Client: The target is a DNA-directed RNA polymerase specialized sigma24 family protein from Saccharopolyspora.

Target sequence: MTTTPPPAEDAINESATAPLVPEQATPQSSETTTWEDIEEVRREHDPVRQATRATELINECRRRVTELAALRRNAIERAHRVNGMTYADVADSLGITKGRIAQIRNGRTEQN

Starting minibinder: SSKNEDKLDKFVKKINKQINKIEKKGFYEAAEKVPESASEYLAELYPGDEDDFSPKELDKKIKSVQKKIDKAIKKQLAAA

Modelled complex:
Amino acid sequence: MTTTPPPAEDAINESATAPLVPEQATPQSSETTTWEDIEEVRREHDPVRQATRATELINECRRRVTELAALRRNAIERAHRVNGMTYADVADSLGITKGRIAQIRNGRTEQN
Amino acid sequence: SSKNEDKLDKFVKKINKQINKIEKKGFYEAAEKVPESASEYLAELYPGDEDDFSPKELDKKIKSVQKKIDKAIKKQLAAA
């Protein structure tokens, strides 16, 4: 159901063409690094812009890794404290070593 | 024991700081690979449900694990 009159903005007035049901899901992926983002960097001809964009994407990925690392550490502690799992049990469930669990538990906090 | 846990936590934090320094110097491949090797050596310090090491045994084992990790760091930096 396109509106008539549609809201006056041009986005609604995509009336130049097909009436569009504007459920635009792209915003949730606007900050997600994808293979498409990497391919755009690969196609960039200017080396300074290519390096600049690659650096921006690297920084975005590092921020996400940092947040996920904290979430993972908190989940491991919850499995131990709340569910009563030993750290060896957690390591076995995750398919990693007890040494890796120790590394994760003792990773940097925000304040050192 | 609680005393052993504190000592191990300090040691692992020291190792994590060593790896972070490697990364900050730009040795990204080494910073990726050293933690994998280190995790296996560090597992030797965590006996699971068995009795803990005595303090002297733990100190000796920590020194041994530190040497193994230092070797792994040297290997990866030489390959870089």
């Amino acid at each position: 159901m396109t509106t008539t009159p549609p809201p006056a903005e041009d986005a609604i007035n995509e009336s130049a063409t097909a009436p569009l049901v504007p459920e635009q899901a792209t915003p949730q992926s606007s900050e997600t690094t994808t293979w498409e983002d990497i391919e755009e960097v690969r196609r960039e001809h200017d080396p300074v812009r290519q390096a600049t964009r690659a650096t921006e994407l690297i920084n975005e990925c590092r921020r996400r890794v940092t947040e996920l690392a904290a979430l993972r550490r908190n989940a491991i502690e919850r499995a131990h404290r709340v569910n009563g799992m030993t750290y060896a049990d957690v390591a076995d469930s995750l398919g990693i070593t007890k040494g890796r669990i120790a590394q994760i538990r003792n990773g940097r906090t925000e304040q050192n | 024991s609680s005393k052993n846990e504190d000592k191990l936590d300090k040691f692992v934090k020291k190792i994590n700081k060593q790896i972070n320094k490697i990364e900050k110097k730009g040795f990204y491949e080494a910073a990726e690979k050293v933690p994998e090797s280190a995790s296996e050596y560090l597992a030797e310090l965590y006996p699971g449900d068995e009795d803990d090491f005595s303090p002297k045994e733990l100190d000796k084992k920590i020194k041994s694990v530190q040497k193994k990790i230092d070797k792994a760091i040297k290997k990866q930096l030489a390959a870089a």

Consultant: The structures and binding effects are predictions rather than measurements, and may be mistaken.

Client: How does the first round, D9Q+G48K in the binder, fare?

Consultant: It is computed to be unfavorable. In the parent, the best design so far, D9 on helix 1 rests against the target's N106 and hydrogen bonds to it, while G48 in a loop grazes target K98. Glutamine is longer than aspartate and uncharged, which may disturb that bond, but the variant has no reliable placement from which to read new contacts.

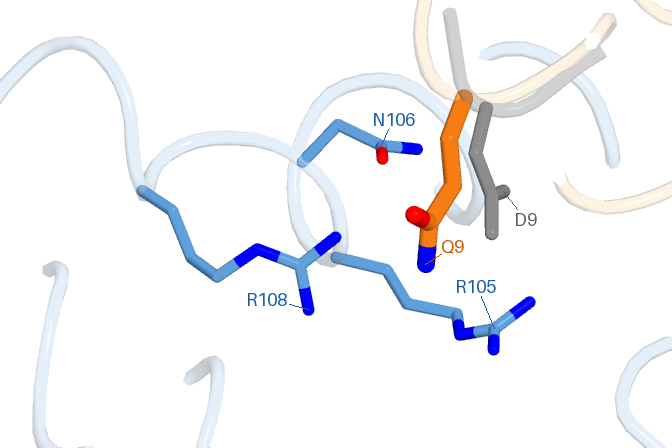
D9Q near target R105, N106 and R108, with the old side chain gray, the new one orange and target residues blue. Only one of the repeated predictions is pictured each time, with dashes for its possible hydrogen bonds; some don't hold up in repeat predictions, and the text doesn't count them.

Client: What about D9K+L42M?

Consultant: This pair is also computed to be unfavorable. Lysine reverses the charge beside target N106, and methionine replaces a helix 2 leucine lying against target Q103. Their contacts are uncertain, though a positive charge may suit this arginine-rich stretch of the target poorly.

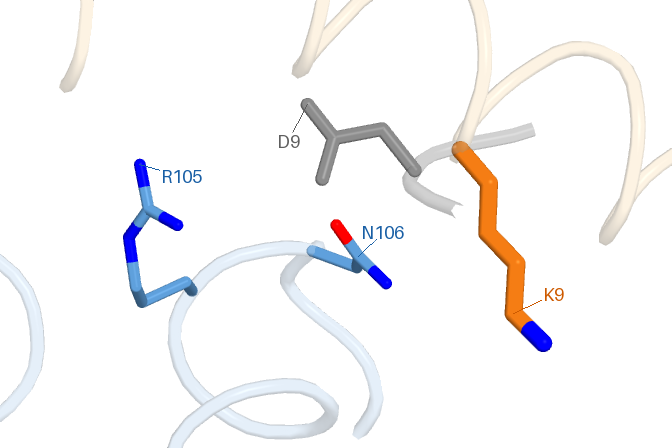
D9K beside target R105 and N106.

Client: And S39R+Y46H?

Consultant: The computed effect is unfavorable. S39 on helix 2 sits against target R100, and its backbone bonds to target T97. Y46, in a loop, covers target K98 and A102. Arginine could repel R100, and histidine offers a smaller ring, but without a dependable model both ideas are inferences.

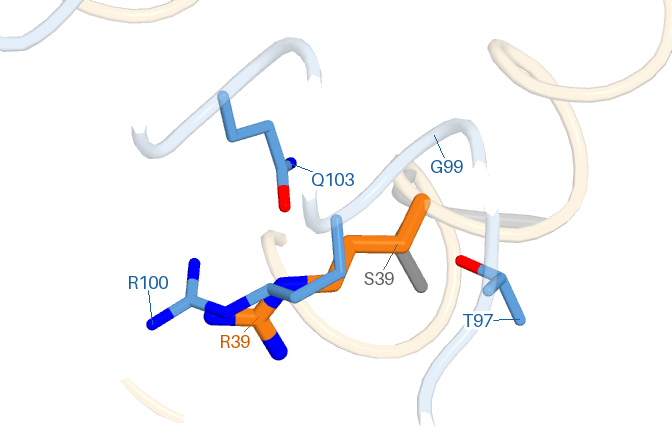
S39R overlaid on the parent's pose, with target T97, G99, R100 and Q103.

Client: What does N20L+S39D do?

Consultant: It is computed to be unfavorable. Leucine removes a polar amide from helix 1, where N20 just reaches target R108. Aspartate might seem a natural partner for target R100, yet no clear binding arrangement emerges. Either change could be responsible.

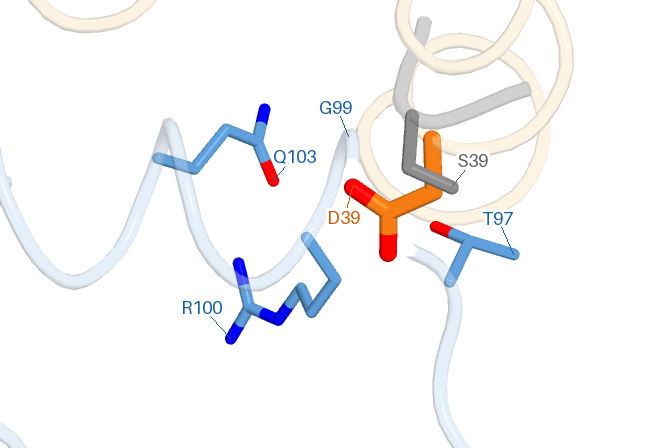
S39D among target T97, G99, R100 and Q103.

Client: How about L42R+P47N?

Consultant: Together they are computed to be unfavorable. The hydrophobic leucine against target Q103 becomes charged, and the loop loses a proline that skims target K98. Poorer packing or a looser loop could explain why the variant cannot be placed with confidence.

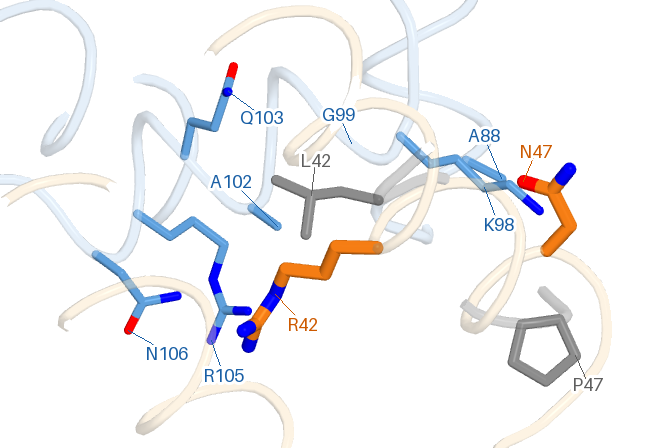
L42R+P47N overlaid on the parent's pose, near target K98, G99, A102 and Q103.

Client: What happens with D9N+A43K?

Consultant: The round is computed to be unfavorable. Asparagine keeps the shape of the aspartate facing target N106 but drops its charge. Lysine adds bulk on helix 2, where A43 lightly meets target T97, K98 and G99. Crowding or repulsion is plausible, though the new contacts are unresolved.

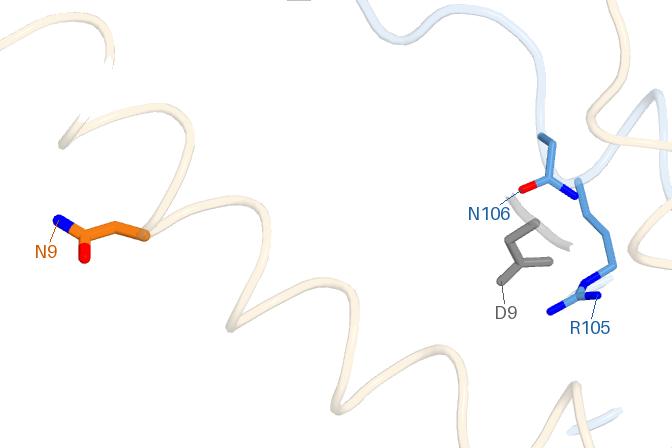
D9N overlaid on the parent's pose, beside target R105 and N106.

Client: And A38H+A43S?

Consultant: That combination is computed to be unfavorable. Both helix 2 alanines make only glancing contact, A38 with target Q103 and A43 around target G99. The variant's position is uncertain, and such faint contacts do not explain the loss.

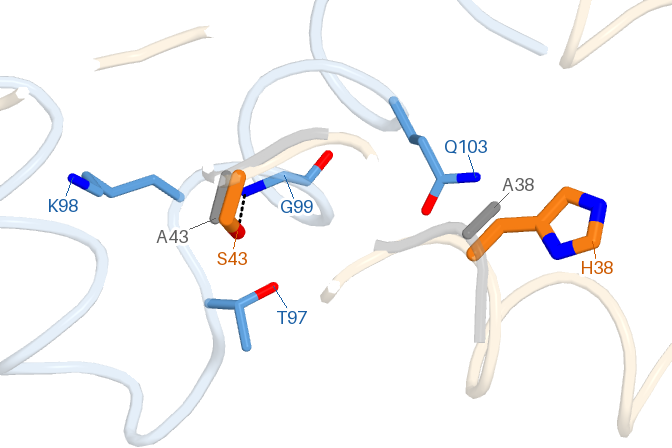
A38H+A43S with target T97, K98, G99 and Q103.

Client: Where does S39Q+E40K land?

Consultant: It is computed to be unfavorable, so the starting design remains the parent. Glutamine lengthens the side chain against target R100, while lysine reverses a helix 2 charge at the fringe of target T97. No convincing complex results, perhaps because of the bulk or the added positive charge.

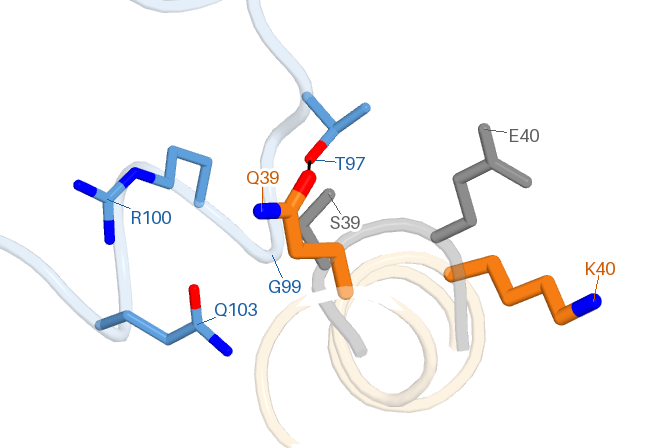
S39Q+E40K near target T97, G99, R100 and Q103.

Client: What comes of D6K+P35T?

Consultant: This pair is computed to be strongly favorable, and both changes enter the parent. On helix 2, T35 keeps the bond that proline's backbone makes to target Q103 and adds a hydrogen bond to target R108, something a hydroxyl can do and proline's ring cannot. Binder N20 also gains a bond to the backbone of target G107. Position 6 on helix 1 has no lasting target contact before or after. Threonine therefore looks the likelier contributor, but this round does not separate the two.

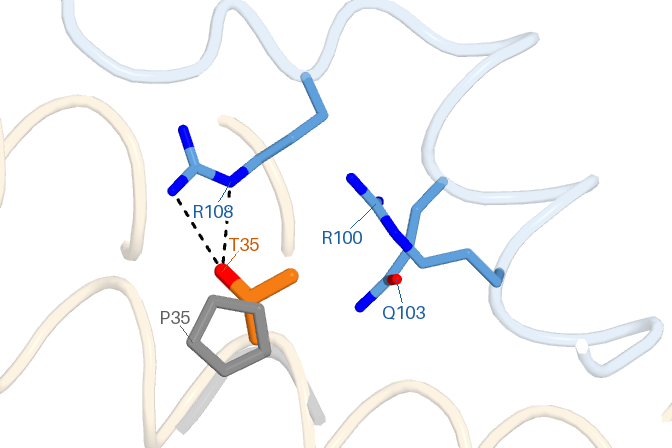
P35T with target R100, Q103 and R108.

Client: How does N20S+S39T compare with that parent?

Consultant: It is computed to be strongly unfavorable. The parent's N20 now hydrogen bonds to target R108 and T109, and to the target backbone at G107 and T109. Serine is probably too short to span that network, and threonine adds a branch against target R100. The variant has no trustworthy placement.

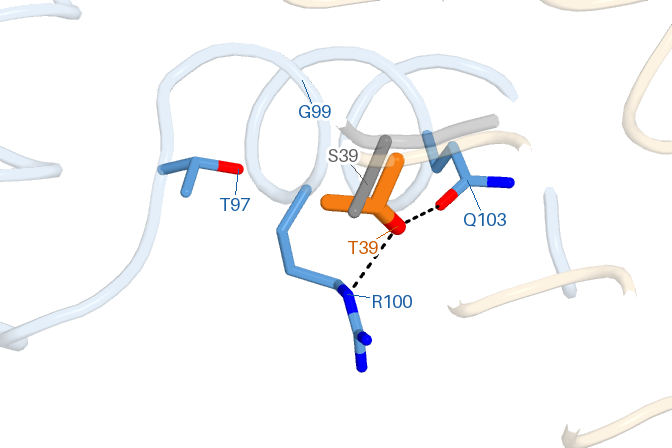
S39T beside target T97, G99, R100 and Q103.

Client: What about A38L+Y46H?

Consultant: The computed result is markedly unfavorable. Leucine enlarges a residue at the edge of target Q103, and histidine shrinks the ring lying on target K98 and A102. The new contacts are unclear. Y46H appears in a loss again, which suggests that tyrosine matters without proving it.

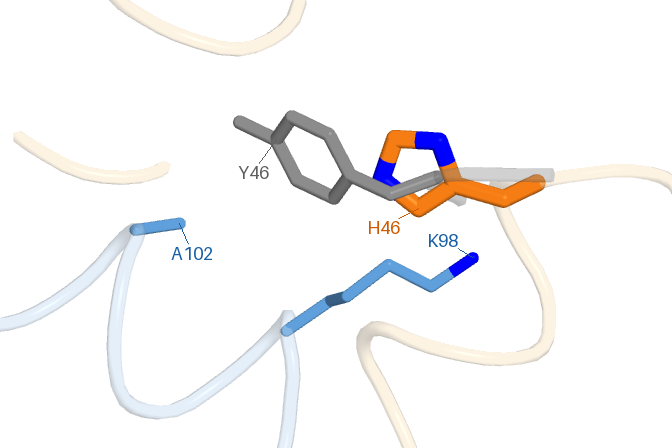
Y46H overlaid on the parent's pose, with target K98 and A102.

Client: And E23Y+T35R?

Consultant: These changes are computed to be very unfavorable. Both original residues hold target R108, E23 from helix 1 by a salt bridge and T35 by a hydrogen bond. Tyrosine removes the negative charge and arginine brings a positive one, so R108 plausibly loses a welcoming site, although the complex is too uncertain to show it.

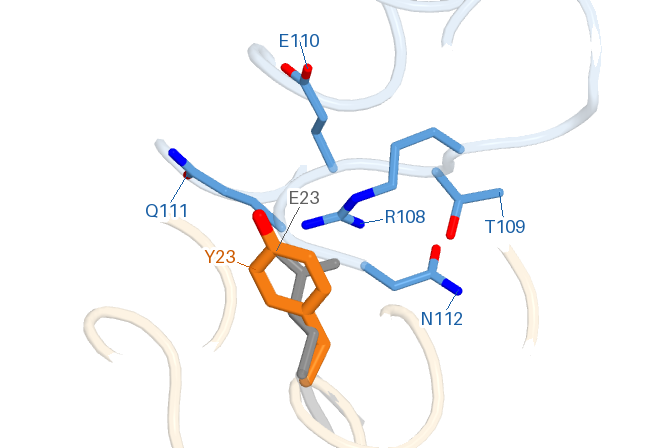
E23Y overlaid on the parent's pose, along target R108 to N112.

Client: What is the outcome for S39A+L42M?

Consultant: It is computed to be favorable, and both changes carry forward. A39 still nestles against target R100, and M42 against target Q103. Elsewhere, binder E23 comes close to the like charge of target E110, so the contacts offer no obvious reason for the gain. A small alanine and a flexible methionine may simply fit better. L42M is evidently tolerated here, which casts suspicion on D9K in the second round.

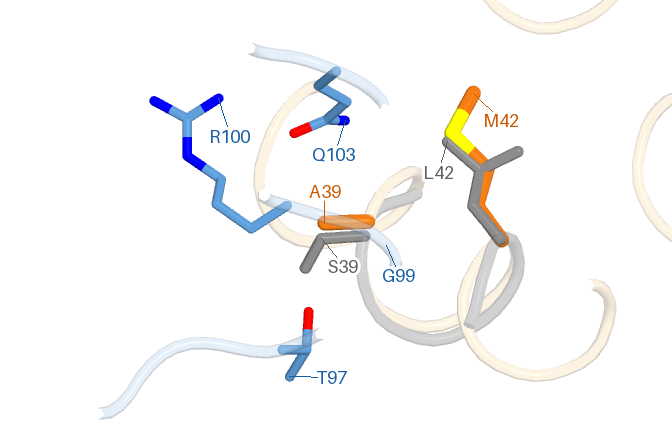
S39A+L42M with target T97, G99, R100 and Q103.

Client: How does E23F+A38G do?

Consultant: It is computed to be unfavorable by a wide margin. Phenylalanine removes the like charge near target E110, but cannot supply E23's salt bridge to target R108 or its bond to the backbone of target Q111. Glycine, near target Q103, may also loosen helix 2. No settled pose emerges.

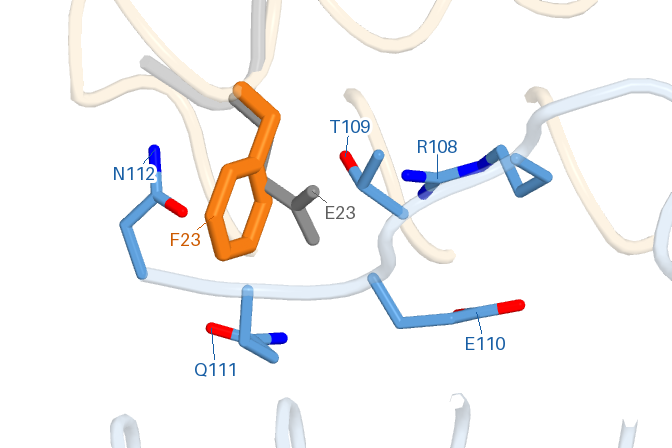
E23F overlaid on the parent's pose, along target R108 to N112.

Client: And D9Y+N16Q?

Consultant: That round is computed to be sharply unfavorable. In this parent, D9 forms a salt bridge with target R105 besides bonding to N106, and tyrosine lacks the charge for it. N16 on helix 1 bonds to the target backbone at Q103 and N106. Such bonds need precise spacing, which the longer glutamine may upset, though its actual contacts are unknown.

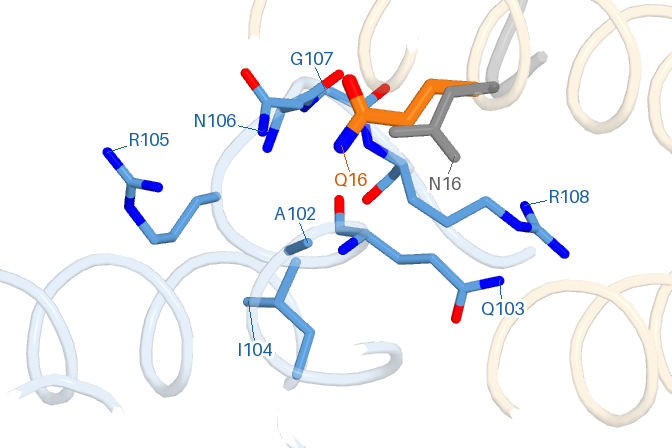
N16Q overlaid on the parent's pose, along target A102 to R108.

Client: What follows from M42G+Y46E?

Consultant: The effect is computed to be highly unfavorable. Glycine removes the side chain resting on target Q103, and glutamate replaces the ring over target K98 and A102. The variant cannot be positioned reliably, suggesting that any attraction to K98 fails to make up for lost packing or helix stability.

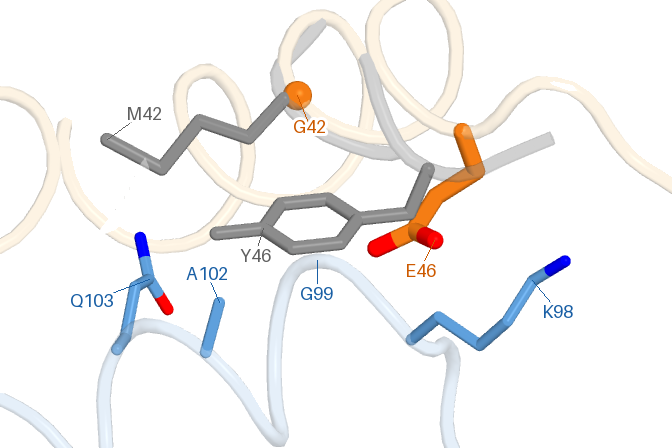
M42G+Y46E overlaid on the parent's pose, with target K98, G99, A102 and Q103.

Client: What about V12L+D49E?

Consultant: They are computed to be strongly unfavorable, conservative as they look. V12 on helix 1 fits against target A102 and N106, whereas D49 in the loop has no persistent target contact. Leucine may overfill a snug site, but there is no dependable pose to confirm this or exclude an effect on the loop.

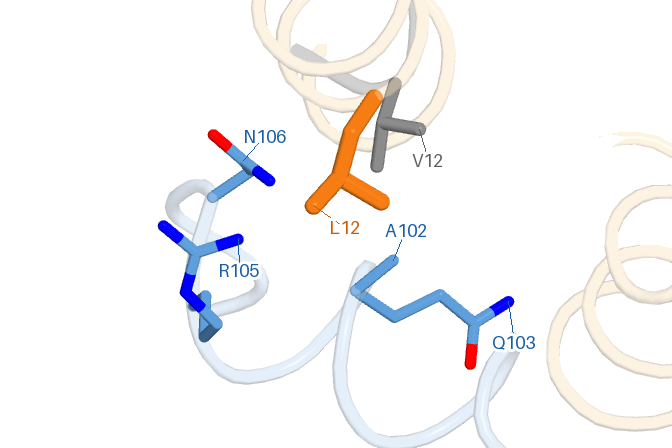
V12L overlaid on the parent's pose, near target A102, Q103, R105 and N106.

Client: How does K24A+A43S turn out?

Consultant: This pair is computed to be favorable and joins the parent. Where A43 only brushes target G99, serine's hydroxyl bonds to target T97 and the backbone of G99. On helix 1, K24 gives up its contact with target N112, leaving an alanine just within reach of target Q111. The new bonds are a plausible source of the gain, though A43S loses when paired with A38H, so its partner or background seems to matter.

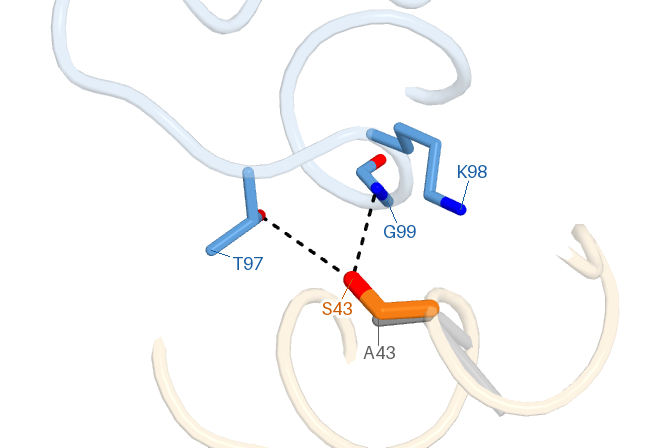
A43S beside target T97, K98 and G99.

Client: And N20D+A39N?

Consultant: The computed outcome is heavily unfavorable, and the parent stays. Aspartate lacks the amide hydrogens that N20 can donate to the target backbone at G107 and T109, while asparagine may crowd target R100. With the variant's placement unresolved, either could be the cause.

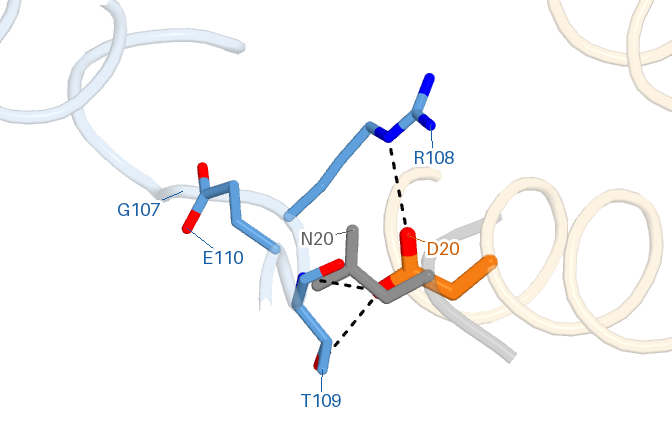
N20D with target G107, R108, T109 and E110.

Client: Which design is best overall?

Consultant: The one carrying D6K+K24A+P35T+S39A+L42M+A43S. Against the start it is computed to be strongly favorable, and its interface is predicted with confidence.

Final sequence: SSKNEKKLDKFVKKINKQINKIEAKGFYEAAEKVTESAAEYMSELYPGDEDDFSPKELDKKIKSVQKKIDKAIKKQLAAA

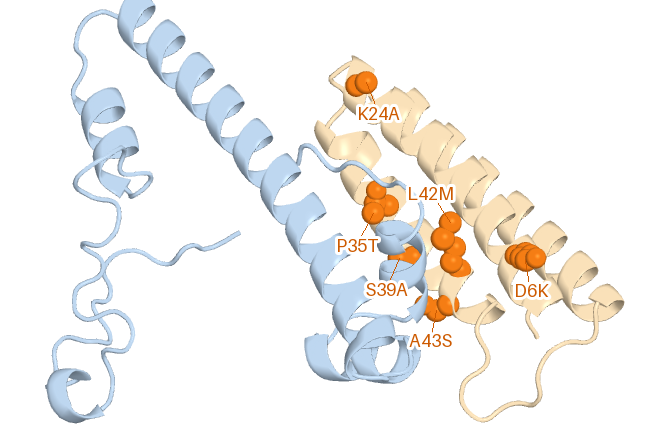
The whole final complex, with the target pale blue, the binder pale orange and side chains that differ from the start as orange spheres.

Client: So what does this target want from a binder?

Consultant: The predictions favor hydrogen bonds and close packing along the target's T97 to N112. On binder helix 1, that means aspartate at 9 for target R105 and N106, a compact valine at 12, asparagines at 16 and 20 for the target backbone, and glutamate at 23. Target R108 is a focal point, met by binder N16, I19, N20, E23 and T35.

On helix 2, they favor small hydroxyl side chains at 35 and 43, a very small residue such as alanine at 39, and a hydrophobic chain such as methionine at 42 against target Q103. The loop's Y46 supplies a broad ring for target K98 and A102, and its backbone bonds to K98.

Since the changes come in pairs, the warnings for single positions are inferences. The predictions argue against removing the negative charges at binder positions 9 and 23, altering the asparagines at 16 and 20, enlarging 12 or 39, replacing A38, putting arginine at 35 or 42, and stripping away the packing at 42 and 46.